# Shaping a minibinder against RatA

A tyrosine on one helix of the ribosome association toxin RatA, from Cellvibrionales, meets all three helices of a 64-residue starting minibinder. Mutations are tried on this binder, each time on the running best. All structures and effects come from comparing computed models, and none is measured.

Target sequence: MAKAITVVRPYALEKSEMWKIISEPRNLENFHPFCKSNIPILWCGEGSVDELTYLNERVFKREFHNWFEGDGYDLSFIGEKTMAEVSWRIENDNEGCSVRITIDPRFMPFSTLLLRPIVRLYIHKKLESYLHSVLEGLEYFAINRQKVNPNQFGKNSWFS

Starting binder: SEDEAILAYFDSPDFPDYSVERDGLFGLVFDYEEDGTVDEEELAAMMEDFVDRLIAAFEEWKKQ

Computed backbone of the complex, before any changes:
């Protein structure tokens, strides 16, 4: 199983409209079901930084080190240290667009435990479920233009 | 295969949804304390305990 976790979901809206949704300051407050708050620190395309507070009060920064206007971005997800590298991509398709999120986890100085297949598969399952909930929230917001409610698609013990 | 069995377990109703606080997953997902001090030996022990409990749960599930 690959270390990075990738989830893709199709949407019935144009790529340019999806880009507006994921590129606005505070965007996670609109669609992320585990977001308590999403505060921009610097919002300027490449080099942007914002702060995500989860429902369980844990706080992380997103540092956007690549910004592909209209197409997506790459970011580092940071607590005390870099916890993951994350990419978002929007691709056109026949009936709208698809959004792809990839998480490459960077946590753990104790990497030998992560060599155990059961540990890697567990982490993969938890993060995959997390990403599916985020993409469900994105669909809800895109259709209804109403903010997703906390835990709208179920709780996740790591974030809520 | 062993991996296929694990995946079947994780897709089952018995999936072990471990929490950070109750189940000692601080070494996987938690932030460091704001004072900057993290006891690496404690983190390692918590991770080993998590792995042991996960393996035990899987082995028990396989017996069913």
């Amino acid at each position: 199983m690959a270390k990075a976790i990738t989830v893709v979901r199709p949407y019935a809206l144009e790529k340019s409209e999806m880009w507006k949704i994921i590129s606005e300051p505070r965007n996670l407050e609109n669609f992320h079901p585990f977001c308590k708050s999403n505060i921009p620190i610097l919002w300027c395309g490449e080099g942007s930084v914002d702060e995500l507070t989860y429902l369980n009060e844990r706080v992380f920064k997103r540092e956007f080190h690549n910004w592909f206007e209209g197409d997506g971005y790459d970011l580092s997800f940071i607590g005390e240290k870099t916890m993951a590298e994350v990419s978002w991509r929007i691709e056109n398709d026949n009936e709208g667009c698809s959004v792809r999120i990839t998480i490459d986890p960077r946590f753990m100085p104790f990497s030998t435990l992560l060599l155990r297949p059961i540990v890697r598969l567990y982490i993969h399952k938890k993060l995959e479920s997390y990403l599916h909930s985020v993409l469900e929230g994105l669909e809800y917001f895109a259709i209804n233009r109403q903010k997703v409610n906390p835990n709208q698609f179920g709780k996740n013990s790591w974030f809520s | 295969s062993e991996d296929e069995a694990i995946l079947a377990y994780f897709d089952s109703p018995d999936f072990p949804d471990y929490s950070v606080e109750r189940d000692g997953l601080f070494g996987l997902v938690f932030d460091y304390e704001e004072d900057g001090t993290v006891d690496e030996e404690e983190l390692a022990a918590m991770m080993e305990d998590f792995v042991d409990r996960l393996i035990a749960a899987f082995e028990e599930w396989k017996k069913q």

That tyrosine is target Y122. Binder helices 1 and 3 also cover target I118, and helix 3 reaches target F110 and L113. Mutations always refer to the binder.

## Around target F110 and R58

Problem: A44, in helix 3, rests against target F110. What does A44L do to predicted binding?

Solution: It enhances it, and L44 is carried forward. The pose shifts, and leucine reaches target L113 as well as F110, probably covering nonpolar surface that alanine leaves open.

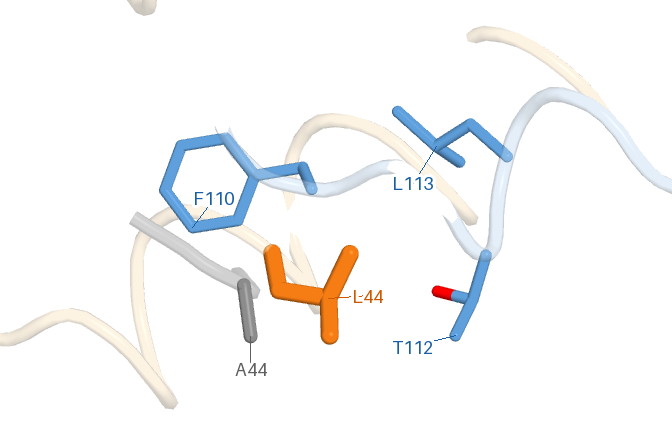
A44L beside target F110, T112 and L113, with the old side chain gray, the new one orange and target residues blue. These views use one predicted model apiece and draw its polar contacts as dashes; some don't hold up in repeat predictions, and the text doesn't count them.

Problem: In helix 2, R22 has no steady partner and E33 forms a salt bridge with target R58. Does R22L/E33Y show enhanced predicted affinity over the running best?

Solution: No, diminished. L22 meets target Y122, and Y33 lies along the target loops at K81 and F107. However, the pose shifts and helix 1 loses contacts with target P117 and L121, which may outweigh those gains.

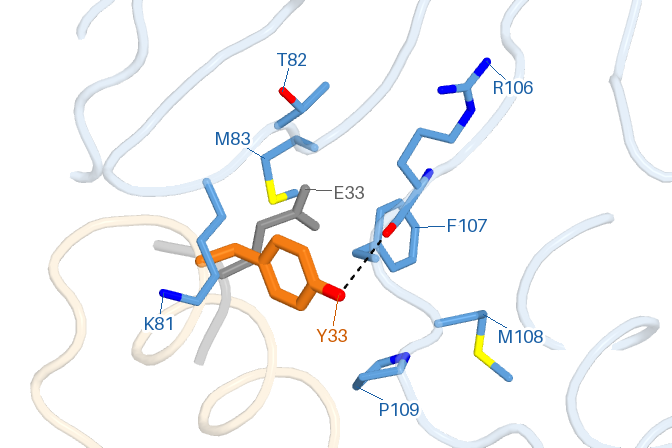
E33Y near target K81, M83 and F107, with the old binder laid onto the new pose.

Problem: E34, in helix 2, pairs with target R58, while E40, in helix 3, grazes target F110. Would ordering E34L/E40A give us a better binder?

Solution: No, a far worse one is predicted, with no reliable placement on the target. Losing the salt bridge may contribute, but the two mutations cannot be separated.

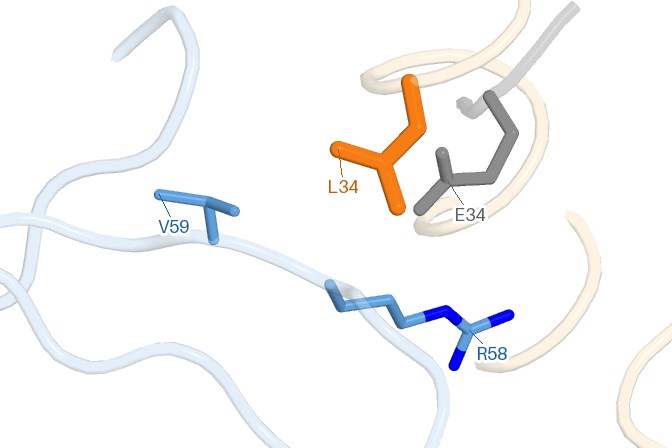
E34L beside target R58 and V59.

Problem: D35, in helix 2, makes no lasting target contact. If D35T were made, would predicted binding suffer?

Solution: Yes, it would. T35 finds no partner either, while binder V20 leaves target Y122 and target R58 trades binder E33 for D31. The effect appears indirect.

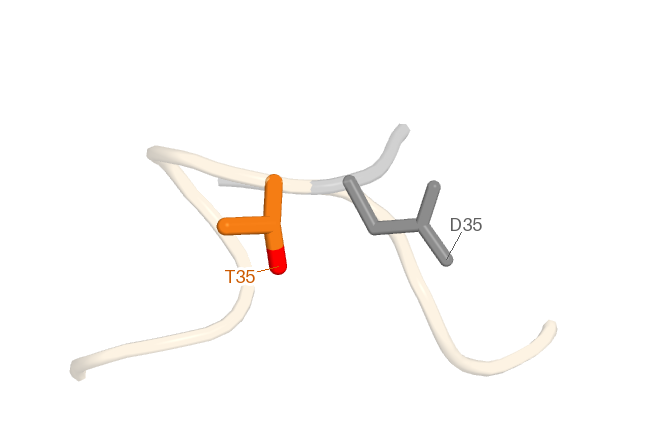
D35T, with no target residue close enough to draw.

## Helix 1 and the target loops

Problem: I6, in helix 1, touches target P117, I118 and L121, and V29, in helix 2, skims target P109 and F110. Is I6V/V29F predicted to bind worse than the running best?

Solution: Yes, far worse. V6 gives up target P117, and F29 reaches target M83 and F107. The pose shifts, breaking binder E21's bonds to target Y122 and K126. Either the shorter side chain or the bulkier one could be responsible.

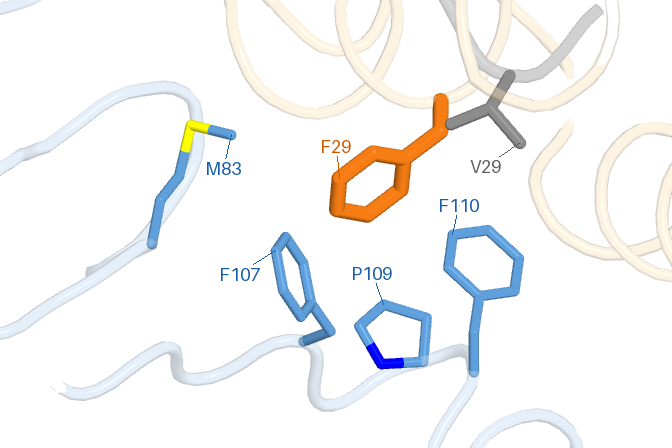
V29F among target M83, F107, P109 and F110.

Problem: L7, in helix 1, brushes target L121, and L44 covers target F110 and L113. Is L7K/L44S an upgrade?

Solution: No, a predicted downgrade. In a shifted pose, K7 lies against target L121, but S44 keeps only target F110. Small, polar serine plausibly undoes what leucine gained, though K7 may share the blame.

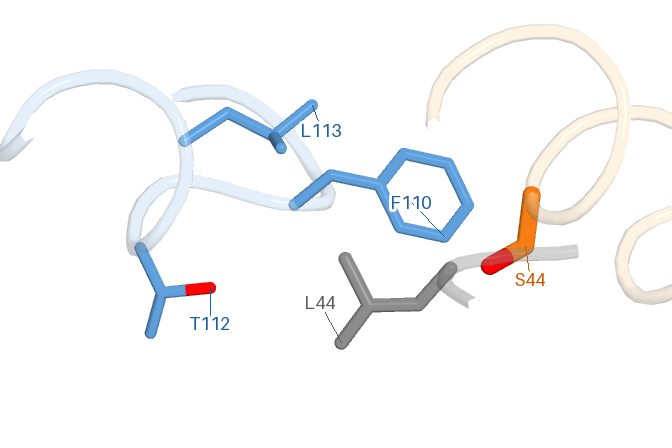
L44S beside target F110, T112 and L113.

Problem: S19, in helix 2, has no steady partner, and E33 pairs with target R58. How does S19L/E33L affect predicted binding?

Solution: It enhances it, and both mutations are carried forward. L33 leans on target K81, perhaps using lysine's nonpolar stem, and binder E40 settles against target F110. L19 makes no lasting contact, so its share is unclear.

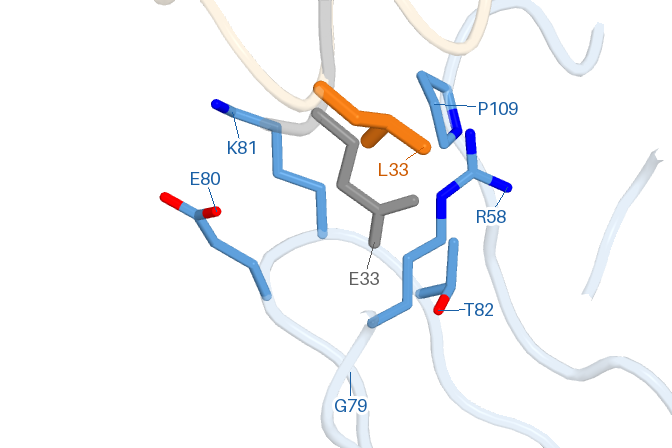
E33L near target R58, E80, K81 and P109.

Problem: L33 now touches target K81, while D35 remains unengaged. Does L33Y/D35T raise predicted affinity?

Solution: No, it falls sharply, and the binder has no dependable pose. D35T was already unfavorable alone, but no contacts are available to explain a loss this large.

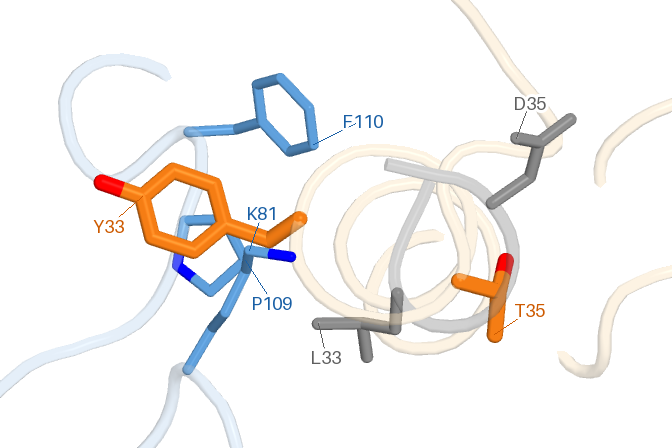
L33Y/D35T near target K81, P109 and F110, with the variant laid onto the earlier pose.

Problem: D17, in helix 2, grazes target Y122, and E40 rests on target F110. Would D17E/E40K be a better binder to order?

Solution: No, it is predicted to be much worse. E17 gains a salt bridge with target K125, but K40 has no steady partner. Binder Y9, L44 and D52 lose target I118, L113 and R116 respectively, and one new ion pair seems poor compensation.

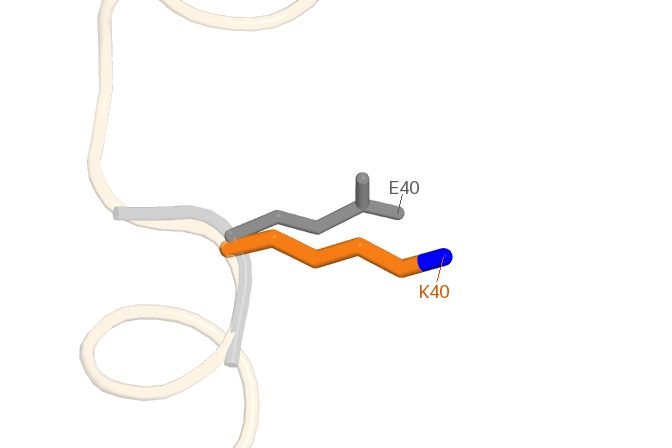
E40K, with the old binder laid onto the new pose and no target residue close enough to draw.

Problem: L33 touches target K81, D35 is free, and E40 touches target F110. Would predicted binding suffer with L33Y/D35T/E40K?

Solution: Yes, severely, with no trustworthy pose. L33Y/D35T fared similarly without K40, so we learn only that the lysine does not rescue that pair.

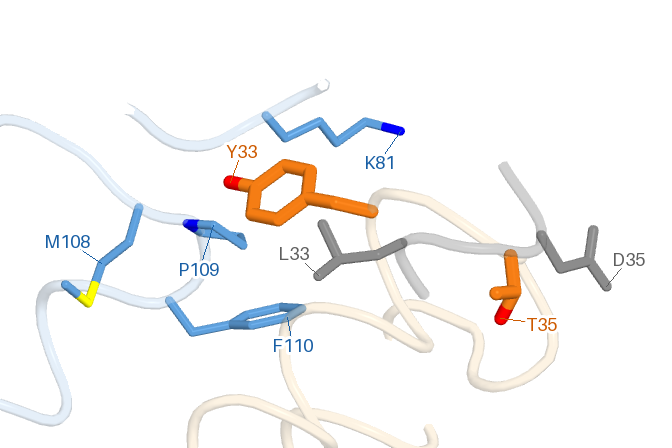
L33Y/D35T near target K81, P109 and F110, with the variant laid onto the earlier pose.

## Target Y122 and the K81 loop

Problem: L19 and R22 lack steady partners, and L33 touches target K81. Is L19E/R22L/L33Y worse in predicted binding?

Solution: No, it is better, and all three are carried forward. E19 pairs with target K125, and L22 meets target Y122. Y33 hydrogen-bonds to the backbone of target E80, K81 and R106 and nestles against M83 and F107.

This design differs from the R22L/E33Y variant only in having glutamate for serine at 19. That glutamate therefore matters in this setting, perhaps because its charge suits the nearby target lysines.

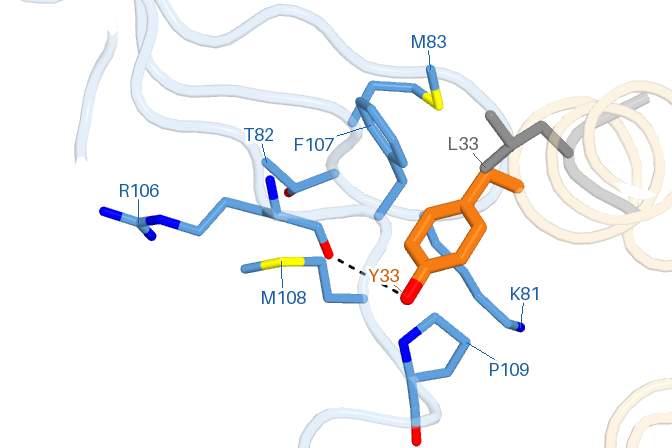
L33Y near target K81, M83, R106 and F107, with the old binder laid onto the new pose.

Problem: F10, in helix 1, sits against target I118, L121 and Y122. Is F10W an upgrade?

Solution: No, the models make it a downgrade. W10 trades target I118 for K125, and binder M47 and V51 lose target L113. The larger ring may pry helix 3 away from its seat.

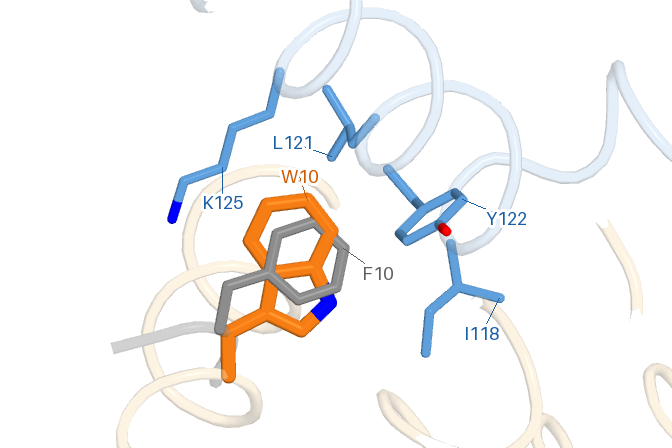
F10W among target I118, L121, Y122 and K125.

Problem: Y33 spans the target loops at K81 and F107, and I55, in helix 3, touches target R116. What does Y33D/I55T do to predicted binding?

Solution: It leaves it about unchanged, so the running best stays. D33 only skims target K81, but T55 hydrogen-bonds to target R116, and binder D23 and F26 gain contacts with target W158 and V119 respectively. These gains may offset the lost ring, whose many contacts are evidently not indispensable.

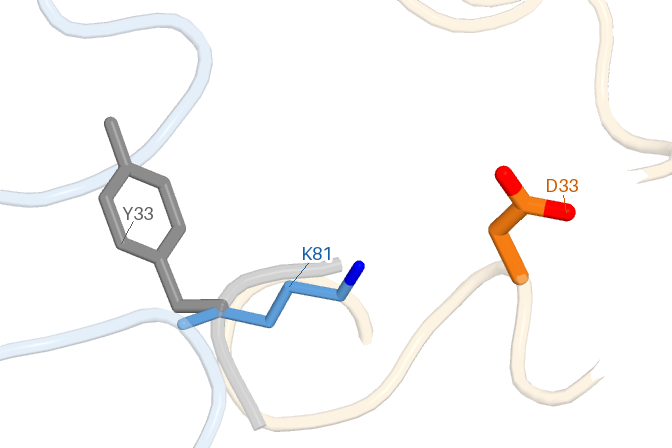
Y33D beside target K81, with the old binder laid onto the new pose.

## The target strands and neighboring loops

Problem: F30, in helix 2, touches target R58, M83, F107 and W158. E34 engages target R58, V59, F60 and E80, and L44 touches target F110. Does F30K/E34R/L44Q show enhanced predicted affinity?

Solution: No, greatly diminished. K30 touches only target N56 and R58, R34 just reaches target E57, and Q44 keeps target F110. Binder D31 also loses its salt bridge to target R58. Placing positive charges near that arginine while uncovering nonpolar surface is a likely cause.

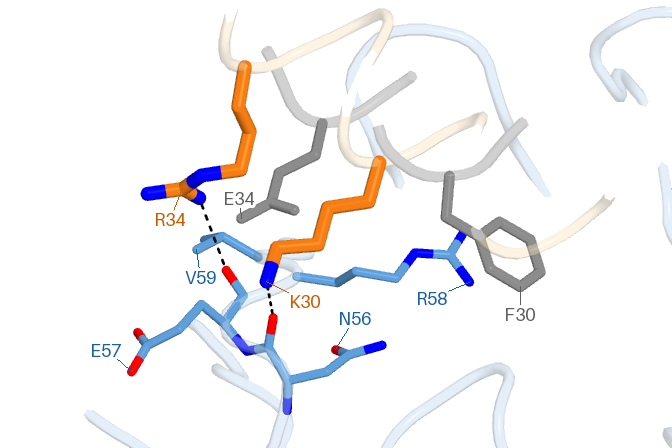
F30K/E34R near target N56, E57, R58 and V59, with the old binder laid onto the new pose.

Problem: F30 and E34 both lie against target R58, and E34 forms a salt bridge with it. Would ordering F30M/E34I give us a better binder?

Solution: No, an equivalent one is predicted, and it is not kept. M30 retains target R58, M83 and W158, while I34 retains target R58, F60 and the backbone bond to E80. Nonpolar contact can apparently stand in for the salt bridge here.

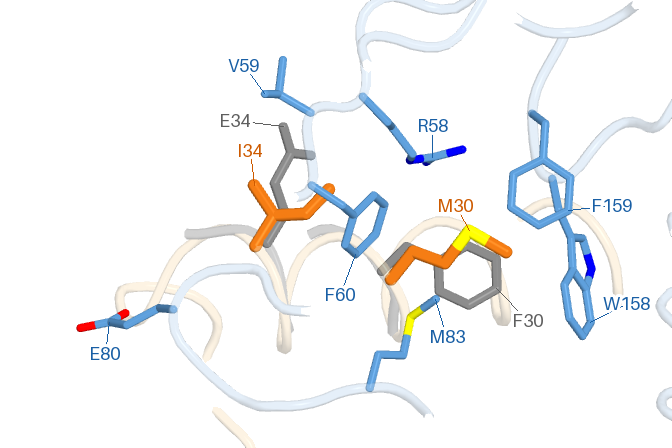
F30M/E34I among target R58, F60, E80, M83 and W158.

Problem: A8, in helix 1, has no steady partner, and E40 brushes target P109 and F110. Would A8K/E40K hurt predicted binding?

Solution: No, it would improve, and both are carried forward. K8 stays unengaged, while K40 lies against target P109 and F110, probably through its long stem. Binder E19 moves from target K125 to Y122. Neither lysine is isolated, and K40's earlier appearances in poor variants suggest that context matters.

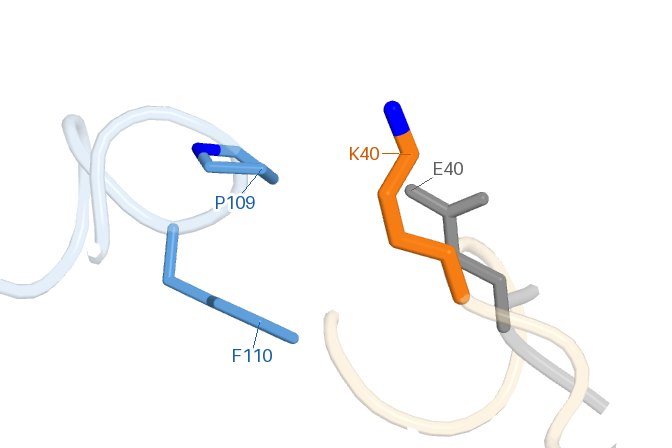
E40K beside target P109 and F110.

Problem: D31, in helix 2, pairs with target R58, and I55 touches target I118. Is D31W/I55Y predicted to bind worse?

Solution: Yes, far worse, with no credible placement. The lost charge pair or crowding by either large ring might explain it.

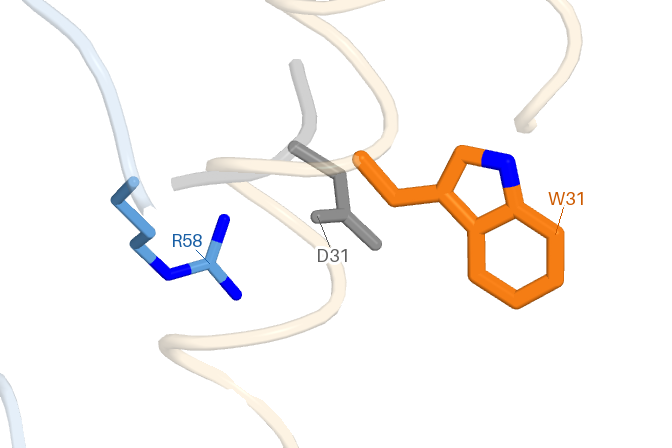
D31W beside target R58, with the variant laid onto the earlier pose.

Problem: In helix 2, F26 touches target Y122, I123 and W158, and Y32 touches target K81 and F110. Is F26H/Y32V an upgrade?

Solution: No, a large predicted downgrade. H26 keeps only target W158, V32 has no lasting partner, and binder F30 loses target M83 and W158. A more polar ring and a shorter side chain probably leave this surface poorly covered.

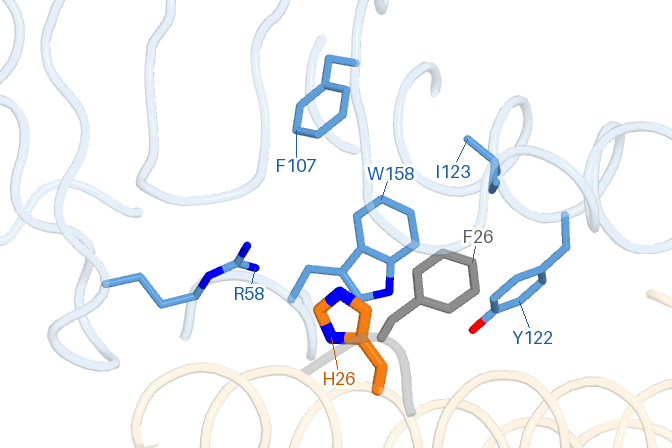
F26H among target R58, F107, Y122, I123 and W158.

## The whole interface

The overall best carries A8K/S19E/R22L/E33Y/E40K/A44L. Its modelled interface is confident, and it is predicted to bind far better than the start.

Final binder: SEDEAILKYFDSPDFPDYEVELDGLFGLVFDYYEDGTVDKEELLAMMEDFVDRLIAAFEEWKKQ

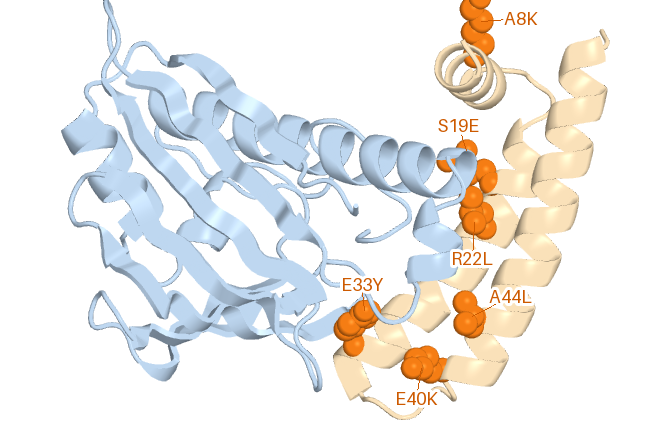
The final complex, with the target pale blue, the binder pale orange and side chains that differ from the start as orange spheres.

The predictions favor nonpolar cover along the target's helical face: binder I6, F10, L54, I55 and F58 around I118, binder L22 and F26 on Y122, and binder L44 and M47 on L113. Polar groups border this patch, with binder E19 bonding to target Y122 and binder D23, D3 and D52 pairing with target K126, R120 and R116 respectively.

Near target R58, they favor a large nonpolar residue at binder 30 and an acid at 31, with glutamate or, alongside M30, isoleucine at 34. Binder Y32, Y33 and K40 cover the target loops around K81 and F110, although the value of Y33 and K40 depends on the rest of the design.

The clearest things to avoid are tryptophan at binder 10 and threonine at 35. Combined mutations also argue against positive charges at 30 and 34, large rings at 29, 31 and 55, and smaller or more polar replacements at 26, 32 and 44.